# Design review: a minibinder for an OsmC-like protein

The target was an OsmC-like protein from Candidatus Methanofastidiosa.

Target sequence: MSKDTLKASVSWQKDMEYLCKDSVGHEILFGASKAFGGTGEYPIPLEGLLATAGACIAVNTQIILRQRGKDYTYFNVEVQGTRKDEYPRIFEKIHAKIKIKGNLEKDEVKEIIQEVITKFCPITVILGLTAELTWDYTMD

Starting binder: SKKFKRAKVIADVEYDEKLGVYILSQVVIDKETGEEKERGAMVRTIKALVRAFFDHAGLNIKEEIAEELAKRFRHLVKDEGAKHIEFNVN

Backbone model:
């Protein structure tokens, strides 16, 4: 029986700054924006969520390409979200704009990105259950 | 320019019953240049699916034409269970 439990810790440091560690001790810092009394030196958690969605797309796309004996030579994803007005102001819409380059076929890239976002990346799947999730891509 | 953009819009729609979402794969092809724009969407409702279909298009068309296409798209998906839809826009 193999069932993974993923863990993270969050420890208050000072002011509105928090040190996060994954299960093996890798560090991520979060804080509050200046508008809400923070220093502005670290990402706010909500934009951290968008960043992890982008990273999840990138990593899973690369994994699938490598399983097919391929790889990209350039990958960038910009993720933006708009929030609902009513509290707790969760995302209403999220869009991922993907740029990918390599010796890759357009139809294959289209297939892989859709499968990643809708099936293999847990983060985009979770986000798509509450937000209108859209994406596009270019291969220039 | 006052000329309507001439385009072919192709949409493939899947409903994932386990997640309760529609998945849209859309291609807009400019009929004069052959240029293609592709977009995907994952949304929970047909209303949001219609909005996603419509927002992506980037079509230079009149609002009443866009509303008619939206109604037709909704009918095909909701009432006829269509999974592949093609429109020509003039």
């Amino acid at each position: 029986m193999s069932k993974d439990t993923l863990k993270a810790s969050v420890s208050w440091q000072k002011d509105m700054e928090y040190l996060c560690k994954d299960s093996v001790g890798h560090e991520i810092l979060f804080g509050a924006s200046k508008a809400f009394g923070g220093t502005g030196e670290y990402p706010i958690p909500l934009e951290g969520l968008l960043a992890t969605a982008g990273a999840c797309i990138a990593v899973n796309t690369q994994i699938i390409l490598r399983q097919r004996g391929k790889d990209y030579t350039y990958f960038n994803v910009e993720v933006q979200g708009t929030r609902k007005d009513e509290y707790p102001r969760i995302f209403e819409k999220i869009h991922a704009k993907i740029k990918i380059k390599g010796n890759l076929e357009k139809d294959e890239v289209k297939e892989i990105i859709q499968e990643v976002i809708t099936k293999f990346c847990p983060i985009t799947v979770i986000l798509g259950l509450t937000a209108e999730l859209t994406w596009d891509y270019t291969m220039d | 320019s006052k000329k309507f953009k001439r385009a072919k819009v192709i949409a493939d729609v899947e409903y994932d019953e386990k997640l309760g979402v529609y998945i849209l794969s859309q291609v807009v092809i400019d009929k004069e240049t052959g240029e293609e724009k592709e977009r995907g969407a994952m949304v929970r409702t047909i209303k949001a699916l219609v909005r996603a279909f419509f927002d992506h298009a980037g079509l230079n068309i009149k609002e009443e034409i866009a509303e008619e296409l939206a109604k037709r798209f909704r009918h095909l998906v909701k009432d006829e269970g269509a999974k592949h839809i093609e429109f020509n826009v003039n």

All structures and binding outcomes here were computed rather than measured.

## 1. Position 42

Judged against the starting template, asparagine in place of binder Met42 diminished predicted binding. Methionine, on the third strand, had rested against target Thr118, Val125, Gly128, Leu133 and Trp135. Asparagine kept the backbone pairing with Leu133 and hydrogen-bonded to the Gly128 backbone, but lost Val125. The polar bond apparently could not repay the lost hydrophobic packing.

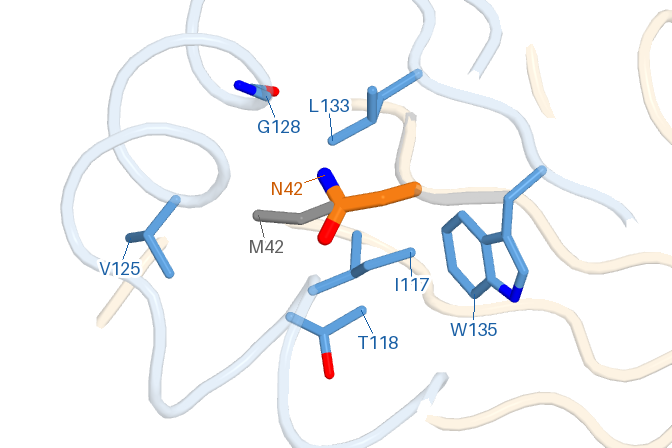
Asparagine (orange) in place of Met42 (gray), with target residues in blue, including Val125, Gly128 and Trp135. These views use one predicted model apiece and draw its polar contacts as dashes; the discussion ignores those that don't recur across predictions.

## 2. Positions 38, 40 and 52

The variant with leucine in place of Glu38, serine in place of Gly40 and glutamine in place of Ala52 was expected to bind less avidly than the template. Leucine gave up salt bridges to target Lys106 and Lys110 and a hydrogen bond to Tyr137. These losses may have outweighed serine's packing against target Trp135 and glutamine's bond to Glu132.

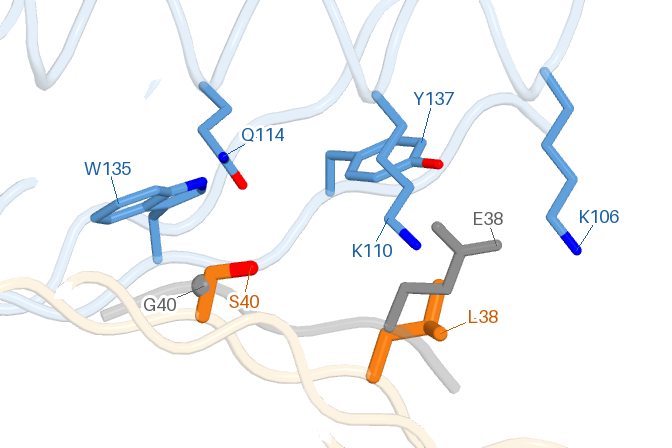
Leucine and serine in place of Glu38 and Gly40, with target Lys106, Lys110 and Trp135.

## 3. Position 14

The variant with histidine in place of Glu14 showed essentially unchanged predicted binding. On the first strand, glutamate had grazed target Lys119, and histidine only brushed Gln114, suggesting a peripheral position. Glutamate stayed.

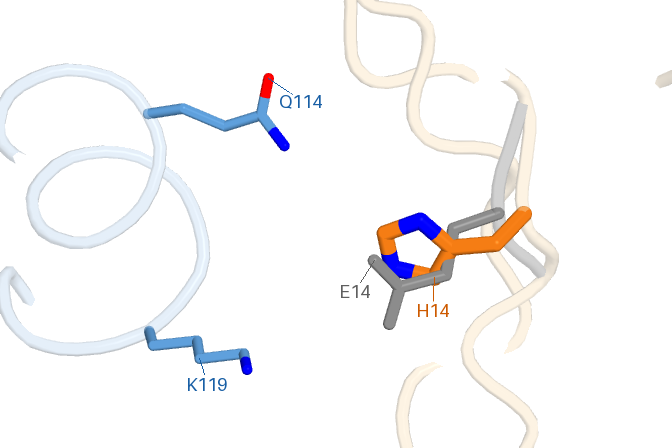
Histidine in place of Glu14, with target Gln114 and Lys119.

## 4. Position 38

For asparagine in place of Glu38, the predicted binding verdict was favorable. The salt bridges to target Lys106 and Lys110 disappeared, but a backbone hydrogen bond formed with Tyr137, plausibly extending the pairing between binder and target strands. Binder Ser25 also bonded to target Gln114, and binder His56 met target Thr134. This variant became the template.

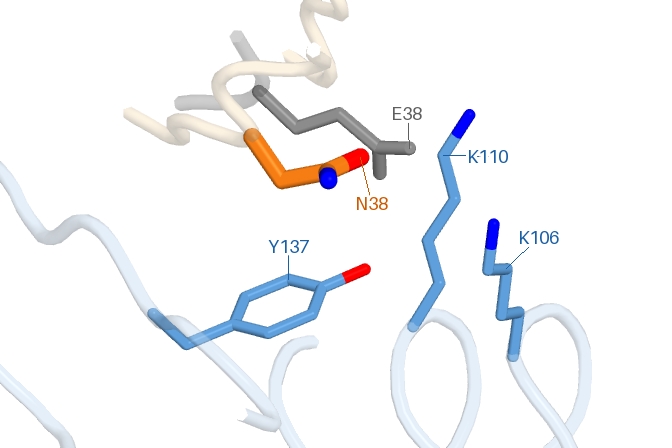
Asparagine in place of Glu38, with target Lys106, Lys110 and Tyr137.

## 5. Positions 41, 51 and 52

This variant put glutamine in place of Ala41, glycine in place of Arg51 and isoleucine in place of Ala52. Relative to the template, predicted affinity fell sharply, and no reliable binding arrangement emerged. Both alanines had lain near the target strand around Thr134, while Arg51 had formed a salt bridge with target Glu132. Crowding, the lost bridge or a helix loosened by glycine could each have contributed.

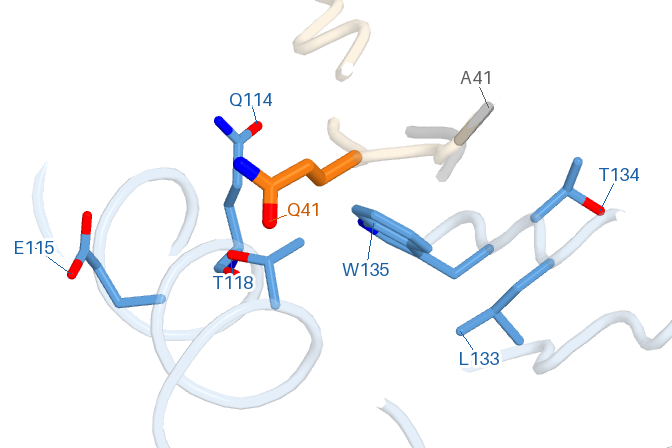
Glutamine in place of Ala41, overlaid on the template's pose, with target Leu133, Thr134 and Trp135.

## 6. Position 27

Judged against the template, isoleucine in place of Val27 conferred no appreciable change in predicted binding. The longer second-strand side chain settled against target Lys110, which valine had only skimmed, and binder Ser25 hydrogen-bonded to that lysine. These contacts apparently added little, and the template stood.

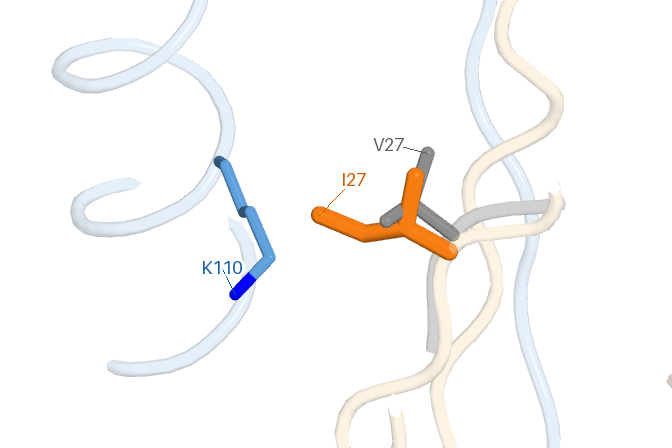
Isoleucine in place of Val27, with target Lys110.

## 7. Positions 25, 39 and 44

With asparagine in place of Ser25, glutamate in place of Arg39 and isoleucine in place of Arg44, the binder was expected to bind far less avidly. Its placement was uncertain. Ser25 had bonded to target Gln114 and Arg44 to the backbone of target Leu129, so both links were at risk. Glutamate may also have repelled target Asp136.

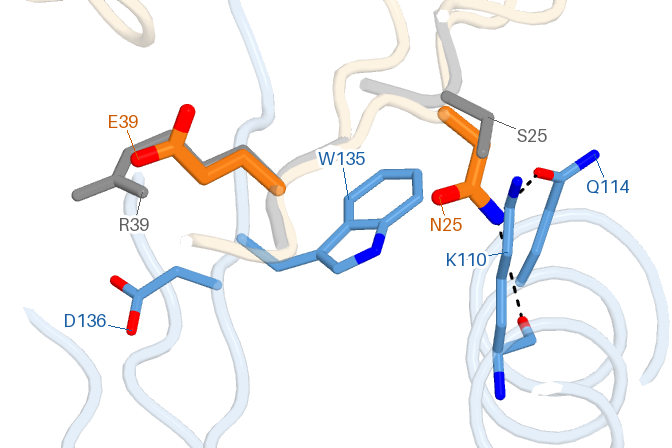
Asparagine and glutamate in place of Ser25 and Arg39, with target Gln114 and Asp136.

## 8. Position 42

The variant with glutamine in place of Met42 showed poorer predicted binding. Like asparagine, glutamine bonded to the backbone of target Gly128, but it surrendered packing against Thr118, Val125 and Trp135. Since glutamine approaches methionine in length, hydrophobic character seemed to matter beyond reach alone.

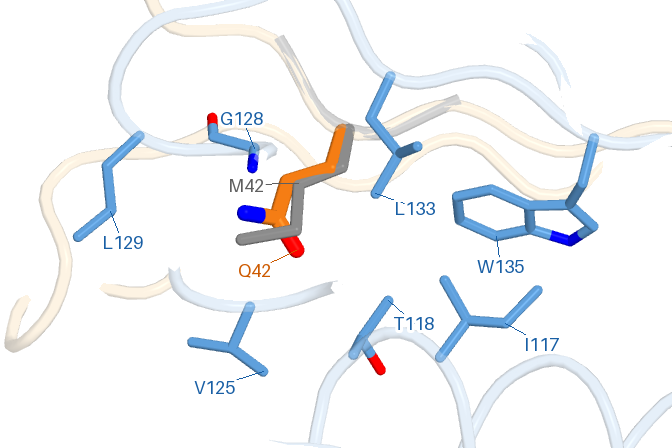
Glutamine in place of Met42, with target Thr118, Val125, Gly128 and Trp135.

## 9. Positions 23, 24 and 44

For leucine in place of Ile23, glutamine in place of Leu24 and alanine in place of Arg44, the computed verdict was strongly unfavorable, with no dependable pose. Ile23 had leaned on target Gln114 and Thr118, and Arg44 on target Leu129. Leu24 had scarcely met the target, though a polar replacement might have disturbed the binder's fold.

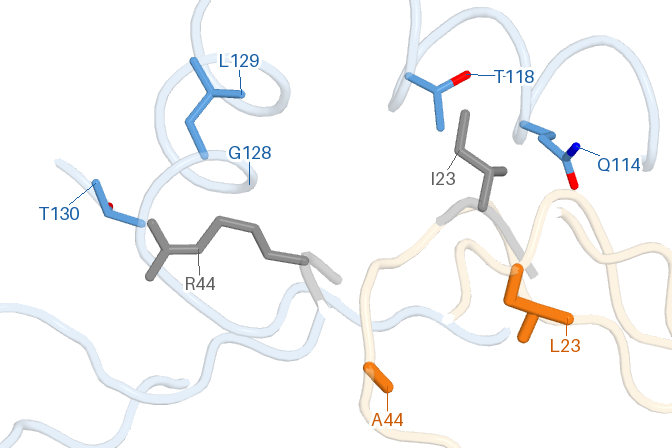
Alanine and leucine in place of Arg44 and Ile23, overlaid on the template's pose, with target Thr118 and Leu129.

## 10. Position 58

This variant put lysine in place of Gly58. Relative to the template, predicted affinity rose. Neither residue made lasting target contact from the first helix. Binder Arg39 gained packing and a hydrogen bond with target His95, while the three contacts gained in variant 4 disappeared. Lysine may have steadied the helix, but the contacts offered no clear explanation. The replacement joined the template.

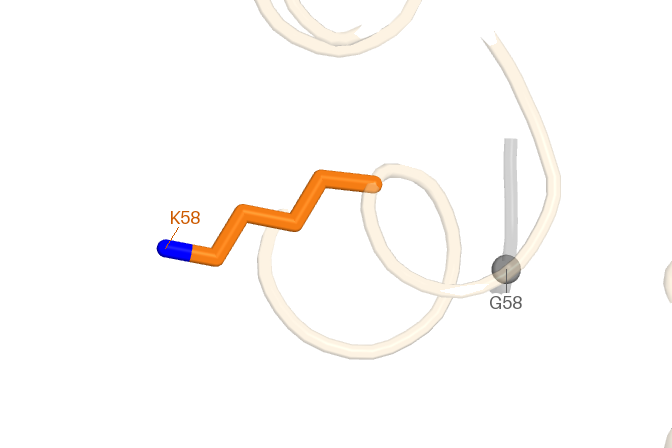
Lysine in place of Gly58, with the previous binder overlaid on the new pose.

## 11. Position 41

Judged against the template, tryptophan in place of Ala41 greatly diminished predicted binding. Alanine had lightly touched target Leu133, Thr134 and Trp135, whereas the variant could not be placed reliably. The bulky ring probably did not fit beside the paired strands.

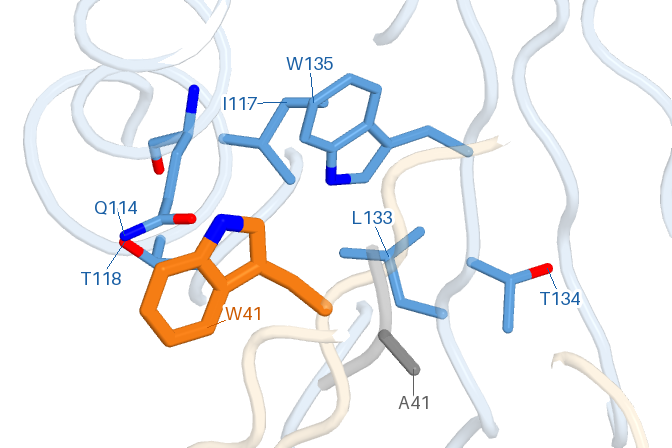
Tryptophan in place of Ala41, with target Leu133, Thr134 and Trp135.

## 12. Position 43

The variant with alanine in place of Val43 was expected to bind far less avidly than the template. Packing against target Glu132 vanished, and binder Leu19, Arg39 and Met42 lost contacts with target Leu129, His95 and Val125, respectively. Valine's branched side chain favors strand geometry and may have supported this whole edge.

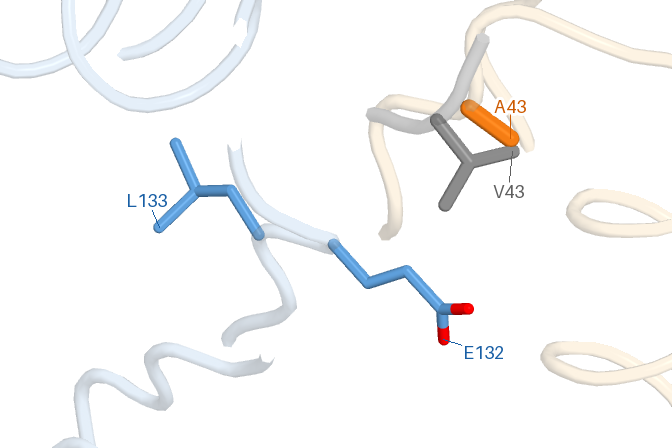
Alanine in place of Val43, with target Glu132 and Leu133.

## 13. Positions 26, 28 and 65

The variant with serine in place of Gln26, isoleucine in place of Val28 and glutamate in place of Ile65 showed poorer predicted binding. None of these positions steadily touched the target before or after. Yet binder Ile23, Arg39 and Met42 lost packing against target Gln114, His95 and Val125, respectively. An indirect effect seemed likely, perhaps from introducing charge into the second helix.

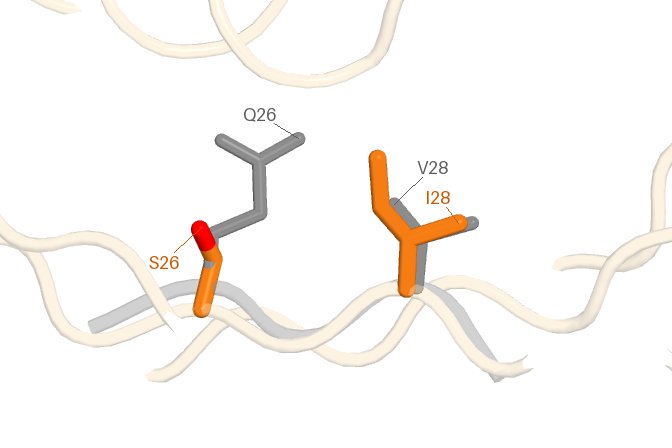
Serine and isoleucine in place of binder Gln26 and Val28.

## 14. Positions 38, 40 and 44

For valine in place of Asn38, tyrosine in place of Gly40 and isoleucine in place of Arg44, the computed verdict was strongly unfavorable. No trustworthy complex emerged. Asn38 and Arg44 had hydrogen-bonded to target Lys110 and Leu129, which nonpolar side chains could not do. Tyrosine may also have obstructed backbone pairing with target Trp135.

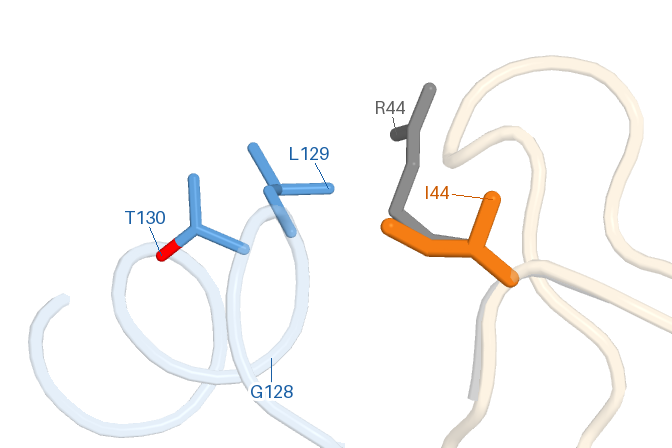
Isoleucine in place of Arg44, overlaid on the template's pose, with target Gly128, Leu129 and Thr130.

## 15. Positions 26, 27 and 28

This variant put serine in place of Gln26 and isoleucine in place of both Val27 and Val28. Relative to the template, predicted affinity increased. Of these second-strand residues, only Ile27 engaged the target, at Lys110. Binder Asn38 gained packing with target Asp136 and a bond to the Tyr137 backbone, while binder Arg39 left target His95.

Ile27 alone had been neutral on an earlier template, and the other two replacements had fared worse alongside Glu65, so none could take sole credit. All three entered the template.

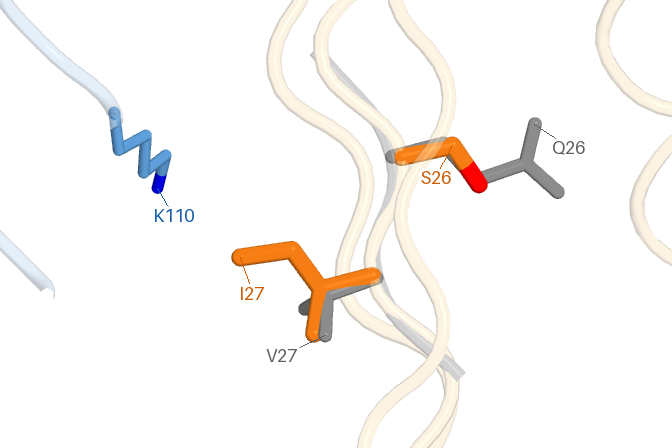
Isoleucine and serine in place of Val27 and Gln26, with target Lys110.

## 16. Position 38

Judged against the template, methionine in place of Asn38 diminished predicted binding. Methionine lay against target Lys106 and Tyr137 but lost the Asp136 contact and the bond to Tyr137's backbone. A short polar side chain apparently suited this end of the strand better.

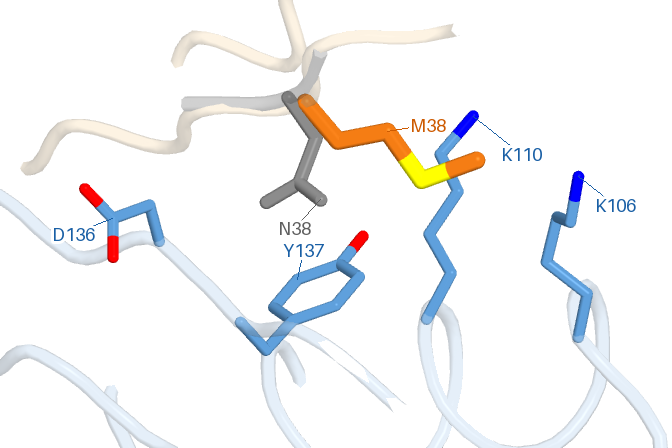
Methionine in place of Asn38, with target Lys106, Asp136 and Tyr137.

## 17. Positions 38, 40 and 41

With tyrosine in place of Asn38, leucine in place of Gly40 and valine in place of Ala41, the binder was expected to bind far less avidly. Its position was unresolved. The original small residues had run alongside target Leu133 through Tyr137, and added bulk plausibly held the backbones apart.

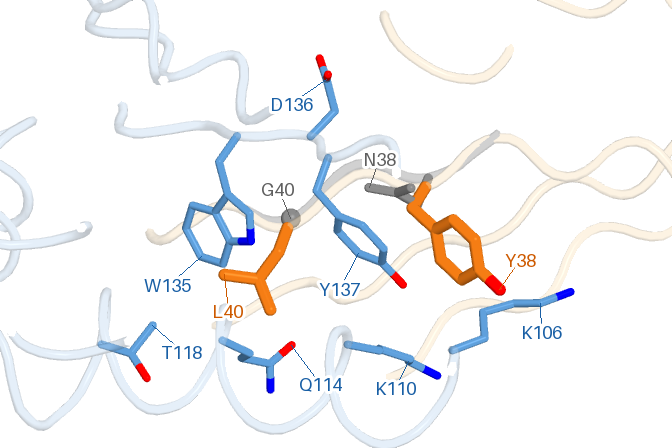
Tyrosine and leucine in place of Asn38 and Gly40, overlaid on the template's pose, with target Trp135 and Tyr137.

## 18. Positions 23, 40 and 42

The variant with aspartate in place of Ile23, serine in place of Gly40 and leucine in place of Met42 showed much poorer predicted binding, without a convincing pose. Ile23 and Met42 had both covered target Thr118, while Gly40 had paired with target Trp135. Burying a charge or reshaping this patch could have been costly, but the effects were not separated.

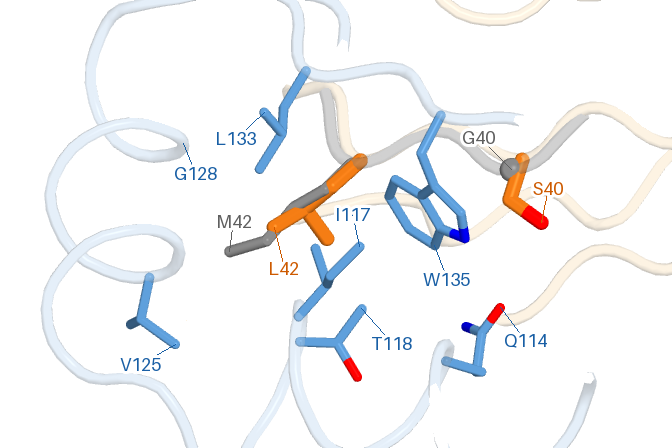
Leucine and serine in place of Met42 and Gly40, with target Thr118, Val125 and Trp135.

## 19. Positions 19, 38 and 41

For asparagine in place of Leu19, glutamine in place of Asn38 and serine in place of Ala41, the computed verdict was strongly unfavorable. The loop's packing against target Val125 and Leu129 faded, and binder Met42 also lost Val125. Glutamine kept only packing with target Tyr137, while serine's contacts remained faint. Both ends of the interface appeared to loosen.

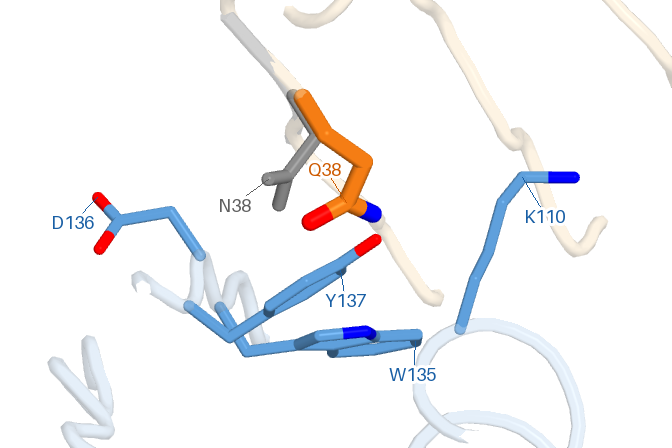
Glutamine in place of Asn38, with target Asp136 and Tyr137.

## What the predictions favored

Variant 15 was best overall, with far better predicted binding than the start and a confidently modelled interface. It carried Ser26, Ile27, Ile28, Asn38 and Lys58.

Final binder: SKKFKRAKVIADVEYDEKLGVYILSSIIIDKETGEEKNRGAMVRTIKALVRAFFDHAKLNIKEEIAEELAKRFRHLVKDEGAKHIEFNVN

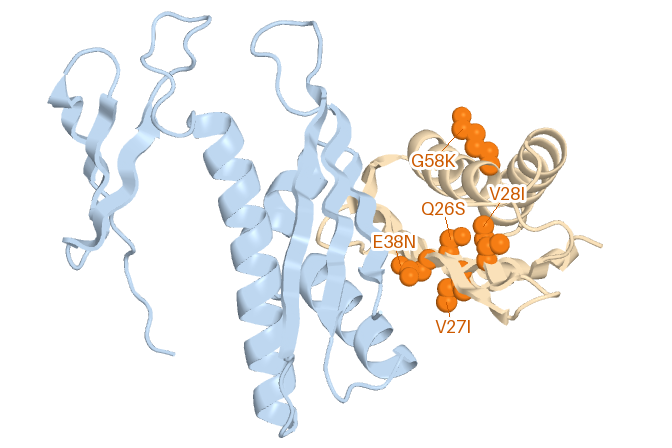
The final complex, with the target pale blue, the binder pale orange and changed side chains as orange spheres.

The predictions favored a binder strand paired with the target's, joining the backbones of binder Gly40 and Met42 to target Trp135 and Leu133. Single replacements supported a short polar residue at binder position 38, a small one at 41, hydrophobic methionine at 42 and branched valine at 43. Changes away from the interface, such as Lys58, could also help.

Hydrophobic Leu19 and Ile23, tiny Gly40, and the hydrogen-bonding or charged Arg44 and Arg51 all seemed worth keeping in the binder, although they were replaced only in combinations. Binder Glu36's salt bridge to target Lys106 went untested. The predictions argued against crowding the paired strands, trimming Val43, or presenting polar side chains to the target's hydrophobic patch around Val125.